# Side-chain changes in a nanobody designed against FabG

The target was the 3-oxoacyl-[acyl-carrier-protein] reductase FabG from Alphaproteobacteria.

Target sequence: MKTALITGAARGIGLATADVLIEAGWQVALVDRDGDALAEAVTTRDNVHGIFCDVSDPDAVDGMITETLRHFGRIDGLVNNAGVADFGPIEETGFDRWKTVMETNLDGVFLCTQAATPALKDSRGAIVNIASISGLRASTLRVAYGTSKAAVIQLTLQQAVELGEYGIRANAVCPGPVKTKLAMAVHSQDIIDAYHDAIPLNRYGSEREIADVIAFLLSDKASFVTGQTIAADGGFEATGVGLPALRK

Starting nanobody, numbered sequentially rather than by an antibody scheme: QVQLQESGGGLVQPGGSLRLSCAASGFTFSKAIMNWVRQAPGEGREWVSSITGSGRRTYYADSVKGRFTIARDNVKNTLYLLMDSLKSDDTAVYYCARLLFGGPVYGGTYDSWGQGTQVTVSS

Backbone model:
Amino acid sequence: MKTALITGAARGIGLATADVLIEAGWQVALVDRDGDALAEAVTTRDNVHGIFCDVSDPDAVDGMITETLRHFGRIDGLVNNAGVADFGPIEETGFDRWKTVMETNLDGVFLCTQAATPALKDSRGAIVNIASISGLRASTLRVAYGTSKAAVIQLTLQQAVELGEYGIRANAVCPGPVKTKLAMAVHSQDIIDAYHDAIPLNRYGSEREIADVIAFLLSDKASFVTGQTIAADGGFEATGVGLPALRK
Amino acid sequence: QVQLQESGGGLVQPGGSLRLSCAASGFTFSKAIMNWVRQAPGEGREWVSSITGSGRRTYYADSVKGRFTIARDNVKNTLYLLMDSLKSDDTAVYYCARLLFGGPVYGGTYDSWGQGTQVTVSS
């Protein structure tokens, strides 16, 4: 039975990915630093094991790998999904806020991959790193977030090149706007309308739609896919300056 | 610095009841997964019960299910263990413990411990 380790798995894309993989016959280590949300996710699911971990903490990450191997005996897939957002103007982004974003979004990917590498060599496993369209193109008020996600895209190339000789594949997924409870609670109707107009598919994506791409990249159907960056964004990144007025 | 101080132990007859308390300081109590762990003389430690930061979920070892109740008061930063129908097998030092990052969400490794409180169930 294949084992996936998923960070940021208590909610959102991480949890949706766990559900897709469980349906596909995987067992899943659900990793999150939100203990309440993690306990809820674990209590309602079979074939999972919850691990309380902050991915920015190297000792916690080492414990996470040890506990996953103790419980499941193997790691076939690593999904680096844990991340934090911090939005604001460049001139108001304090260095402590910058560091906080980098420590989770970038260092966490590095730490988790490094710690999992021995197990991934044994299984000839796969890595999927969750970046963002903000890592492909600049997005308003996302100085630290976008920078961290661009660095994750480059880190994915390094993983693919260096780990390929061990049969390990590594790819990045760049989600666009996703319909989450948080996004729907904080996005004004003007923001929602603007995204709908700018996205060629004219809607937000679902967490499940992102999870399906992640599961494909972890699967044997992607056996020759490594070092790639896939935007799952309804076409948002592919557009230049979209001018709805040109349709009139 | 993290401090955990247990109290409420003592000598009790079989079938009796006790309430243990643990005063917590030095960390954000309401966000921490808290545990009771016990150690009988000459034995290793045994996980007893866990409670999530909000208190919405509780977990119990099979040996204590239906007899023990874990609770927390996030205003007073206090963890509780209500023990009913006590048996001689429940005799142990009881510890309040905070879950370590990197371990299982319950029944795992702990990064902070109290000094313990002795519970003795004697005929």

All structures and effects on binding were computational predictions, not measurements.

1. The first candidate changed glycine 107 to tyrosine in the nanobody's CDR3 loop, where the glycine made no consistent contact with FabG. Predicted affinity was lower than for the starting design, which remained the current lead. The variant could not be placed reliably on the target, so contacts offered no explanation. The loop may have needed the small size or backbone freedom of glycine.

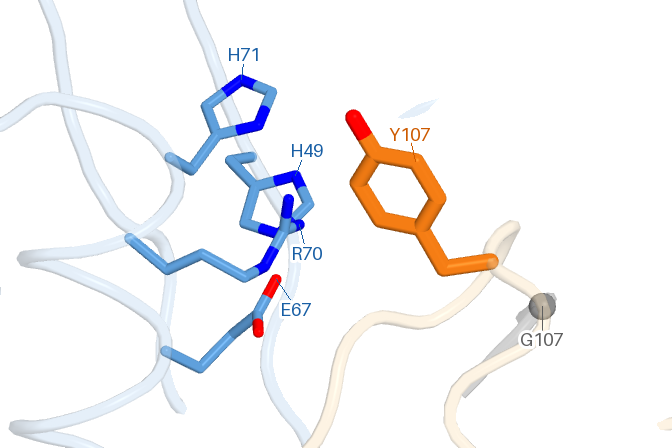
Glycine 107 to tyrosine, with the old residue in gray, the new side chain in orange, and target His49, Glu67, Arg70 and His71 in blue. Throughout, dashed lines are the polar contacts of just the one model drawn; the discussion ignores those that don't recur across predictions.

2. In CDR2, a change of threonine 52 to arginine replaced a residue that lay against target Asp36 and hydrogen-bonded to it. The calculation disfavored this candidate and gave no dependable arrangement of the complex. Although arginine can pair with aspartate, its long side chain probably could not reproduce the close fit of the short, hydroxyl-bearing threonine.

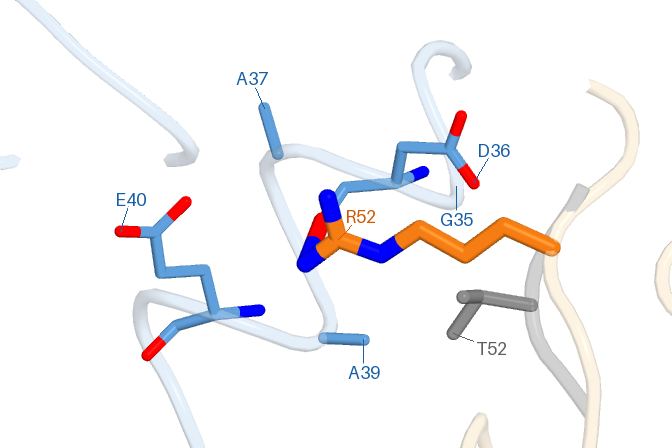
Threonine 52 to arginine, shown with target Gly35, Asp36, Ala37, Ala39 and Glu40.

3. Valine 105 in CDR3 was changed to isoleucine. The valine rested against target Leu38 and Gly50 and shared a backbone hydrogen bond with Gly50. The candidate was predicted to bind more tightly and became the current lead. Ile105 kept those interactions and also reached target Ala39, suggesting that its extra carbon filled nonpolar space between the target's helix and strand.

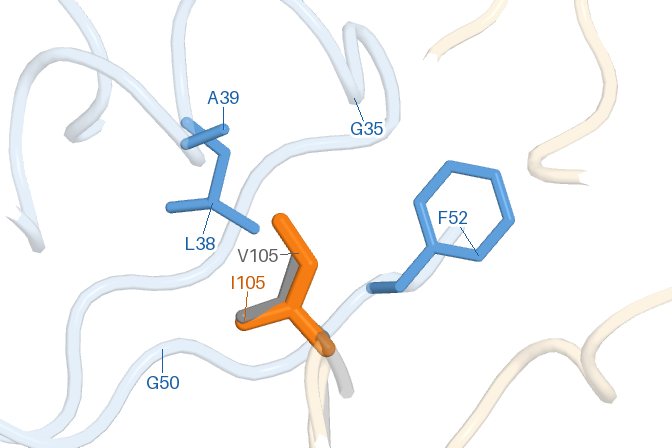
Valine 105 to isoleucine, among target Gly35, Leu38, Ala39, Gly50 and Phe52.

4. The next change was glycine 53 to alanine, at a CDR2 position that only grazed target Asp36 in the current lead. Predicted affinity was much lower. No reliable binding geometry emerged, leaving the cause uncertain. Even a methyl group may have distorted the turn that presented nanobody Thr52 and Ser54 for hydrogen bonding to that aspartate.

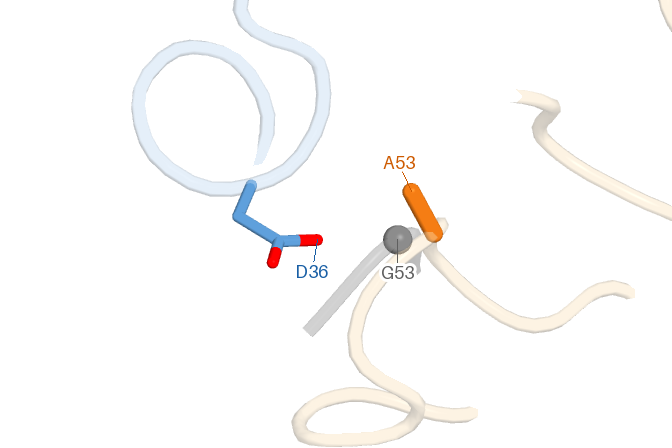
Glycine 53 to alanine, beside target Asp36.

5. Tyrosine 59 in CDR2, which made marginal contact with target Ala39 and Thr43, was changed to arginine. The calculation favored the change, and it was carried forward. Arg59 had no persistent partner on the target, so direct contacts did not explain the gain. Longer-range attraction to the acidic helix bearing target Asp36 and Glu40 was one possibility.

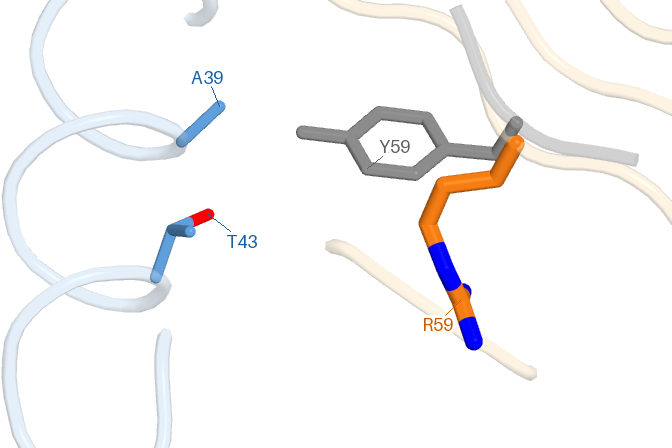
Tyrosine 59 to arginine, with target Ala39 and Thr43.

6. In CDR1, isoleucine 33 sat against target Phe52 and was changed to phenylalanine. This candidate was predicted to bind more weakly than the current lead, and the isoleucine stayed. The new ring still met target Phe52, so no lost partner accounted for the result. A branched aliphatic side chain may simply have fitted the space better than a larger, flat ring.

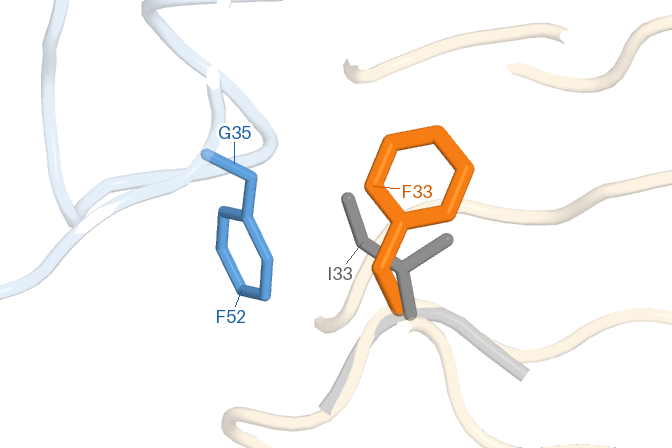
Isoleucine 33 to phenylalanine, near target Gly35 and Phe52.

7. A change of glycine 102 to lysine altered a CDR3 residue whose backbone hydrogen-bonded to the backbones of target Phe52 and Met64. The calculation strongly disfavored it, and the nanobody's position on FabG became uncertain. Backbone pairing requires a close approach, which probably left no room for a long, charged side chain at this point.

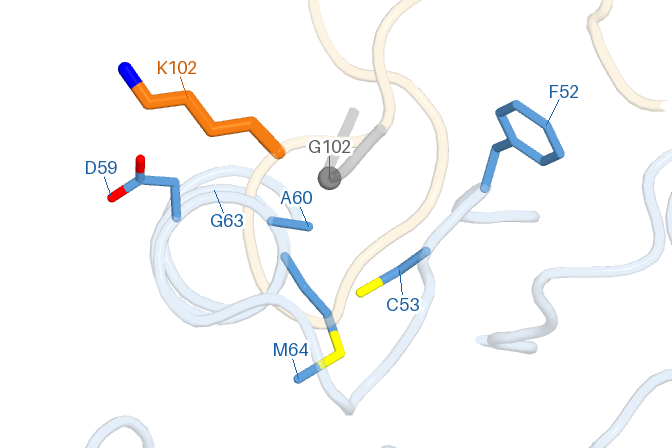
Glycine 102 to lysine, overlaid on the current lead's complex, with target Phe52, Cys53, Asp59, Ala60, Gly63 and Met64.

8. Leucine 99, a CDR3 residue in nonpolar contact with target Phe52, was changed to isoleucine. Predicted affinity was lower than for the current lead, which kept its leucine. Ile99 touched the same aromatic residue, so the contacts did not distinguish the two isomers. Moving the branch point closer to the backbone may have made the fit less snug.

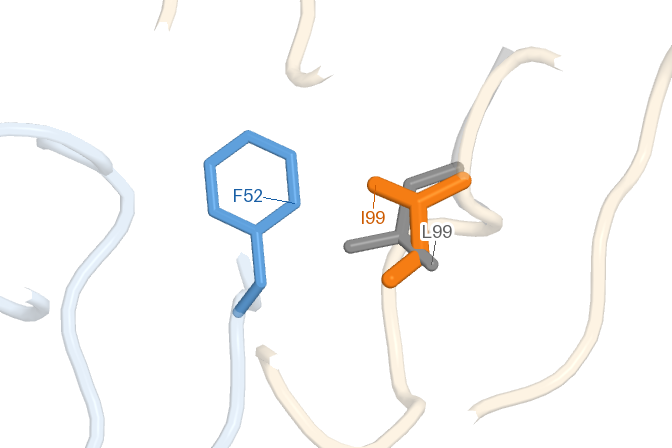
Leucine 99 to isoleucine, beside target Phe52.

9. This candidate changed arginine 57 to tyrosine in CDR2. The arginine lay along target Ala39, Glu40 and Thr43 and formed a salt bridge with Glu40. The variant was predicted to bind more tightly and replaced the current lead. Tyr57 rested on target Asp36, Ala39 and Glu40 and hydrogen-bonded to Glu40. A relatively rigid ring covering the helix surface, while still offering a polar group, apparently outweighed the lost charge pair.

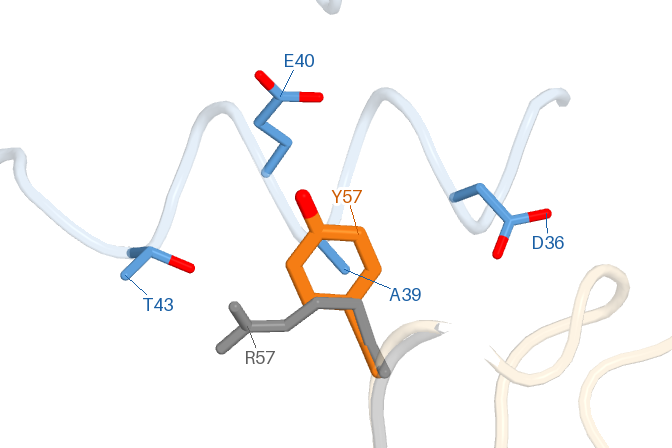
Arginine 57 to tyrosine, with target Asp36, Ala39, Glu40 and Thr43.

10. Glycine 103 in CDR3, joined to target Phe52 by a hydrogen bond between backbones, was changed to alanine. Predicted affinity was essentially unchanged, and the current lead retained glycine. Ala103 preserved the bond and gained no contacts, suggesting that a methyl group was tolerated here but contributed little.

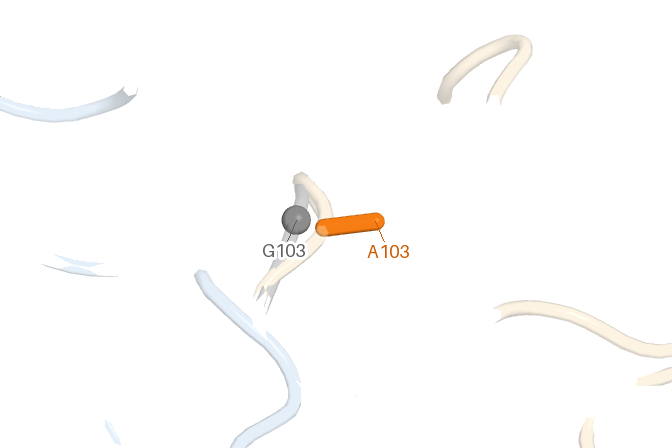
Glycine 103 to alanine, with no target residue near enough to be drawn.

11. Changing isoleucine 105 to valine restored the starting residue at this CDR3 position. The isoleucine contacted target Leu38, Ala39 and Gly50 and had a backbone hydrogen bond to Gly50. The candidate was predicted to bind much more weakly than the current lead. Valine kept everything except the Ala39 contact. This agreed with candidate 3 and suggested that the extra reach of isoleucine still mattered after the CDR2 changes.

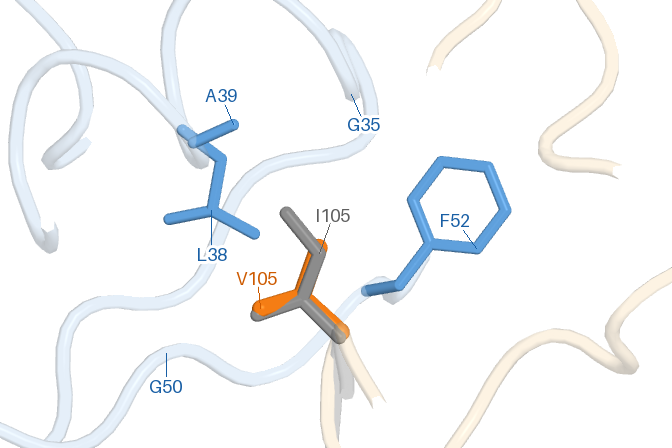
Isoleucine 105 to valine, among target Gly35, Leu38, Ala39, Gly50 and Phe52.

12. Another candidate changed glycine 103 to isoleucine, where the CDR3 backbone paired with that of target Phe52. It was heavily disfavored by the calculation, and its contacts could not be assigned with confidence. Since alanine had been tolerated, glycine itself was evidently not essential. The bulk or branching of isoleucine more likely interfered with the backbone pairing.

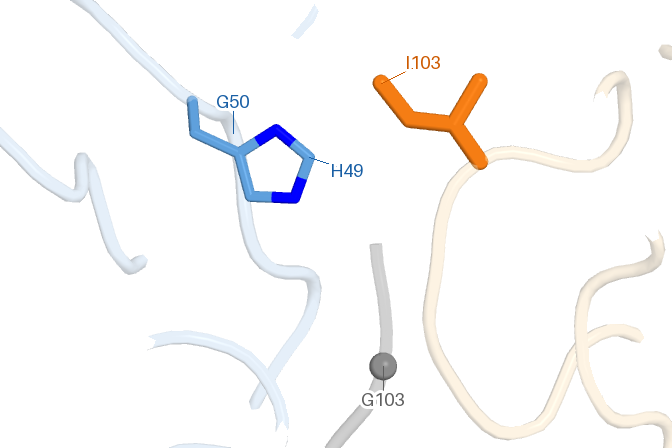
Glycine 103 to isoleucine, overlaid on the current lead's complex, with target His49 and Gly50.

13. Isoleucine 105 was changed to arginine, replacing the CDR3 side chain seated among target Leu38, Ala39 and Gly50. Predicted affinity fell far below that of the current lead, and no well-defined complex was obtained. The site probably could not accommodate a long, charged group. Together with the valine results, this pointed to a preference for a nonpolar side chain of about isoleucine's size.

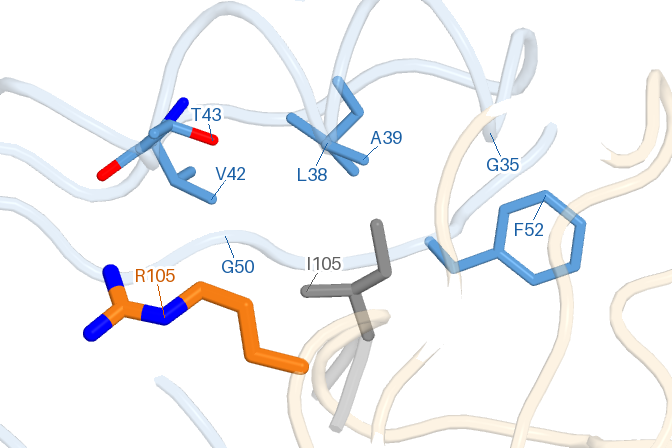
Isoleucine 105 to arginine, overlaid on the current lead's complex, with target residues including Leu38, Ala39, Val42, Gly50 and Phe52.

14. Leucine 100 in CDR3, which only brushed target Phe52, was changed to lysine. Predicted affinity was higher, and the change was kept. Lys100 made similarly faint contact with that residue, so the interface did not account for the improvement. If the position faced mostly toward solvent, a charged side chain may have suited it better than a hydrophobic one.

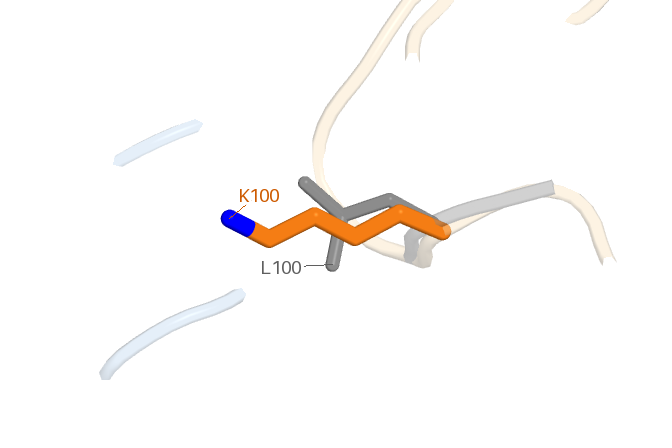
Leucine 100 to lysine, with no target residue close enough to be shown.

Candidate 14 was the best design overall. It combined valine 105 to isoleucine, tyrosine 59 to arginine, arginine 57 to tyrosine and leucine 100 to lysine. It was predicted to bind much more tightly than the starting nanobody, and its interface was modelled with confidence.

Final nanobody sequence: QVQLQESGGGLVQPGGSLRLSCAASGFTFSKAIMNWVRQAPGEGREWVSSITGSGRYTRYADSVKGRFTIARDNVKNTLYLLMDSLKSDDTAVYYCARLKFGGPIYGGTYDSWGQGTQVTVSS

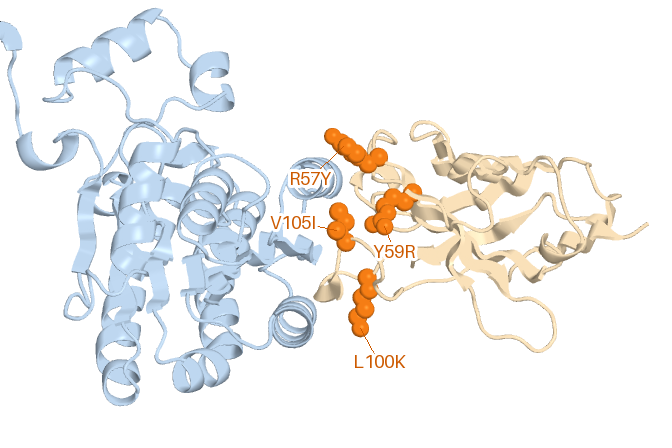
The final complex, with FabG in pale blue, the nanobody in pale orange, and side chains that differ from the start as orange spheres.

The predictions favored a binder whose CDR3 backbone paired closely with the target strand carrying Gly50 and Phe52. Nanobody Gly102, Gly103 and Ile105 supplied those hydrogen bonds, with Gly102 also bonding to target Met64. Glycine was preferred to lysine at position 102, glycine or alanine served at 103, and isoleucine was the best residue tried at 105, where it reached target Leu38 and Ala39. Target Phe52 was met by the hydrophobic nanobody residues Ile33, Leu99 and Phe101. Phe101 also covered target Arg33, Cys53 and Asp54, and nanobody Pro104 lay against target Glu67, although neither of these two nanobody positions was varied.

Along the target's acidic helix, the calculation favored a compact CDR2, with Thr52 and the unvaried Ser54 hydrogen-bonding to target Asp36 and a glycine between them. Tyrosine at nanobody position 57 was preferred over a salt-bridging arginine against target Ala39 and Glu40. Arginine at 59 and lysine at 100 raised predicted affinity with little or no direct contact, whereas positive residues introduced at the closely engaged nanobody positions 52, 102 and 105 lowered it. The predictions also argued against alanine at 53, bulky residues at 103 and 107, a shorter side chain at 105, and reshaping the hydrophobic contact with phenylalanine at 33 or isoleucine at 99.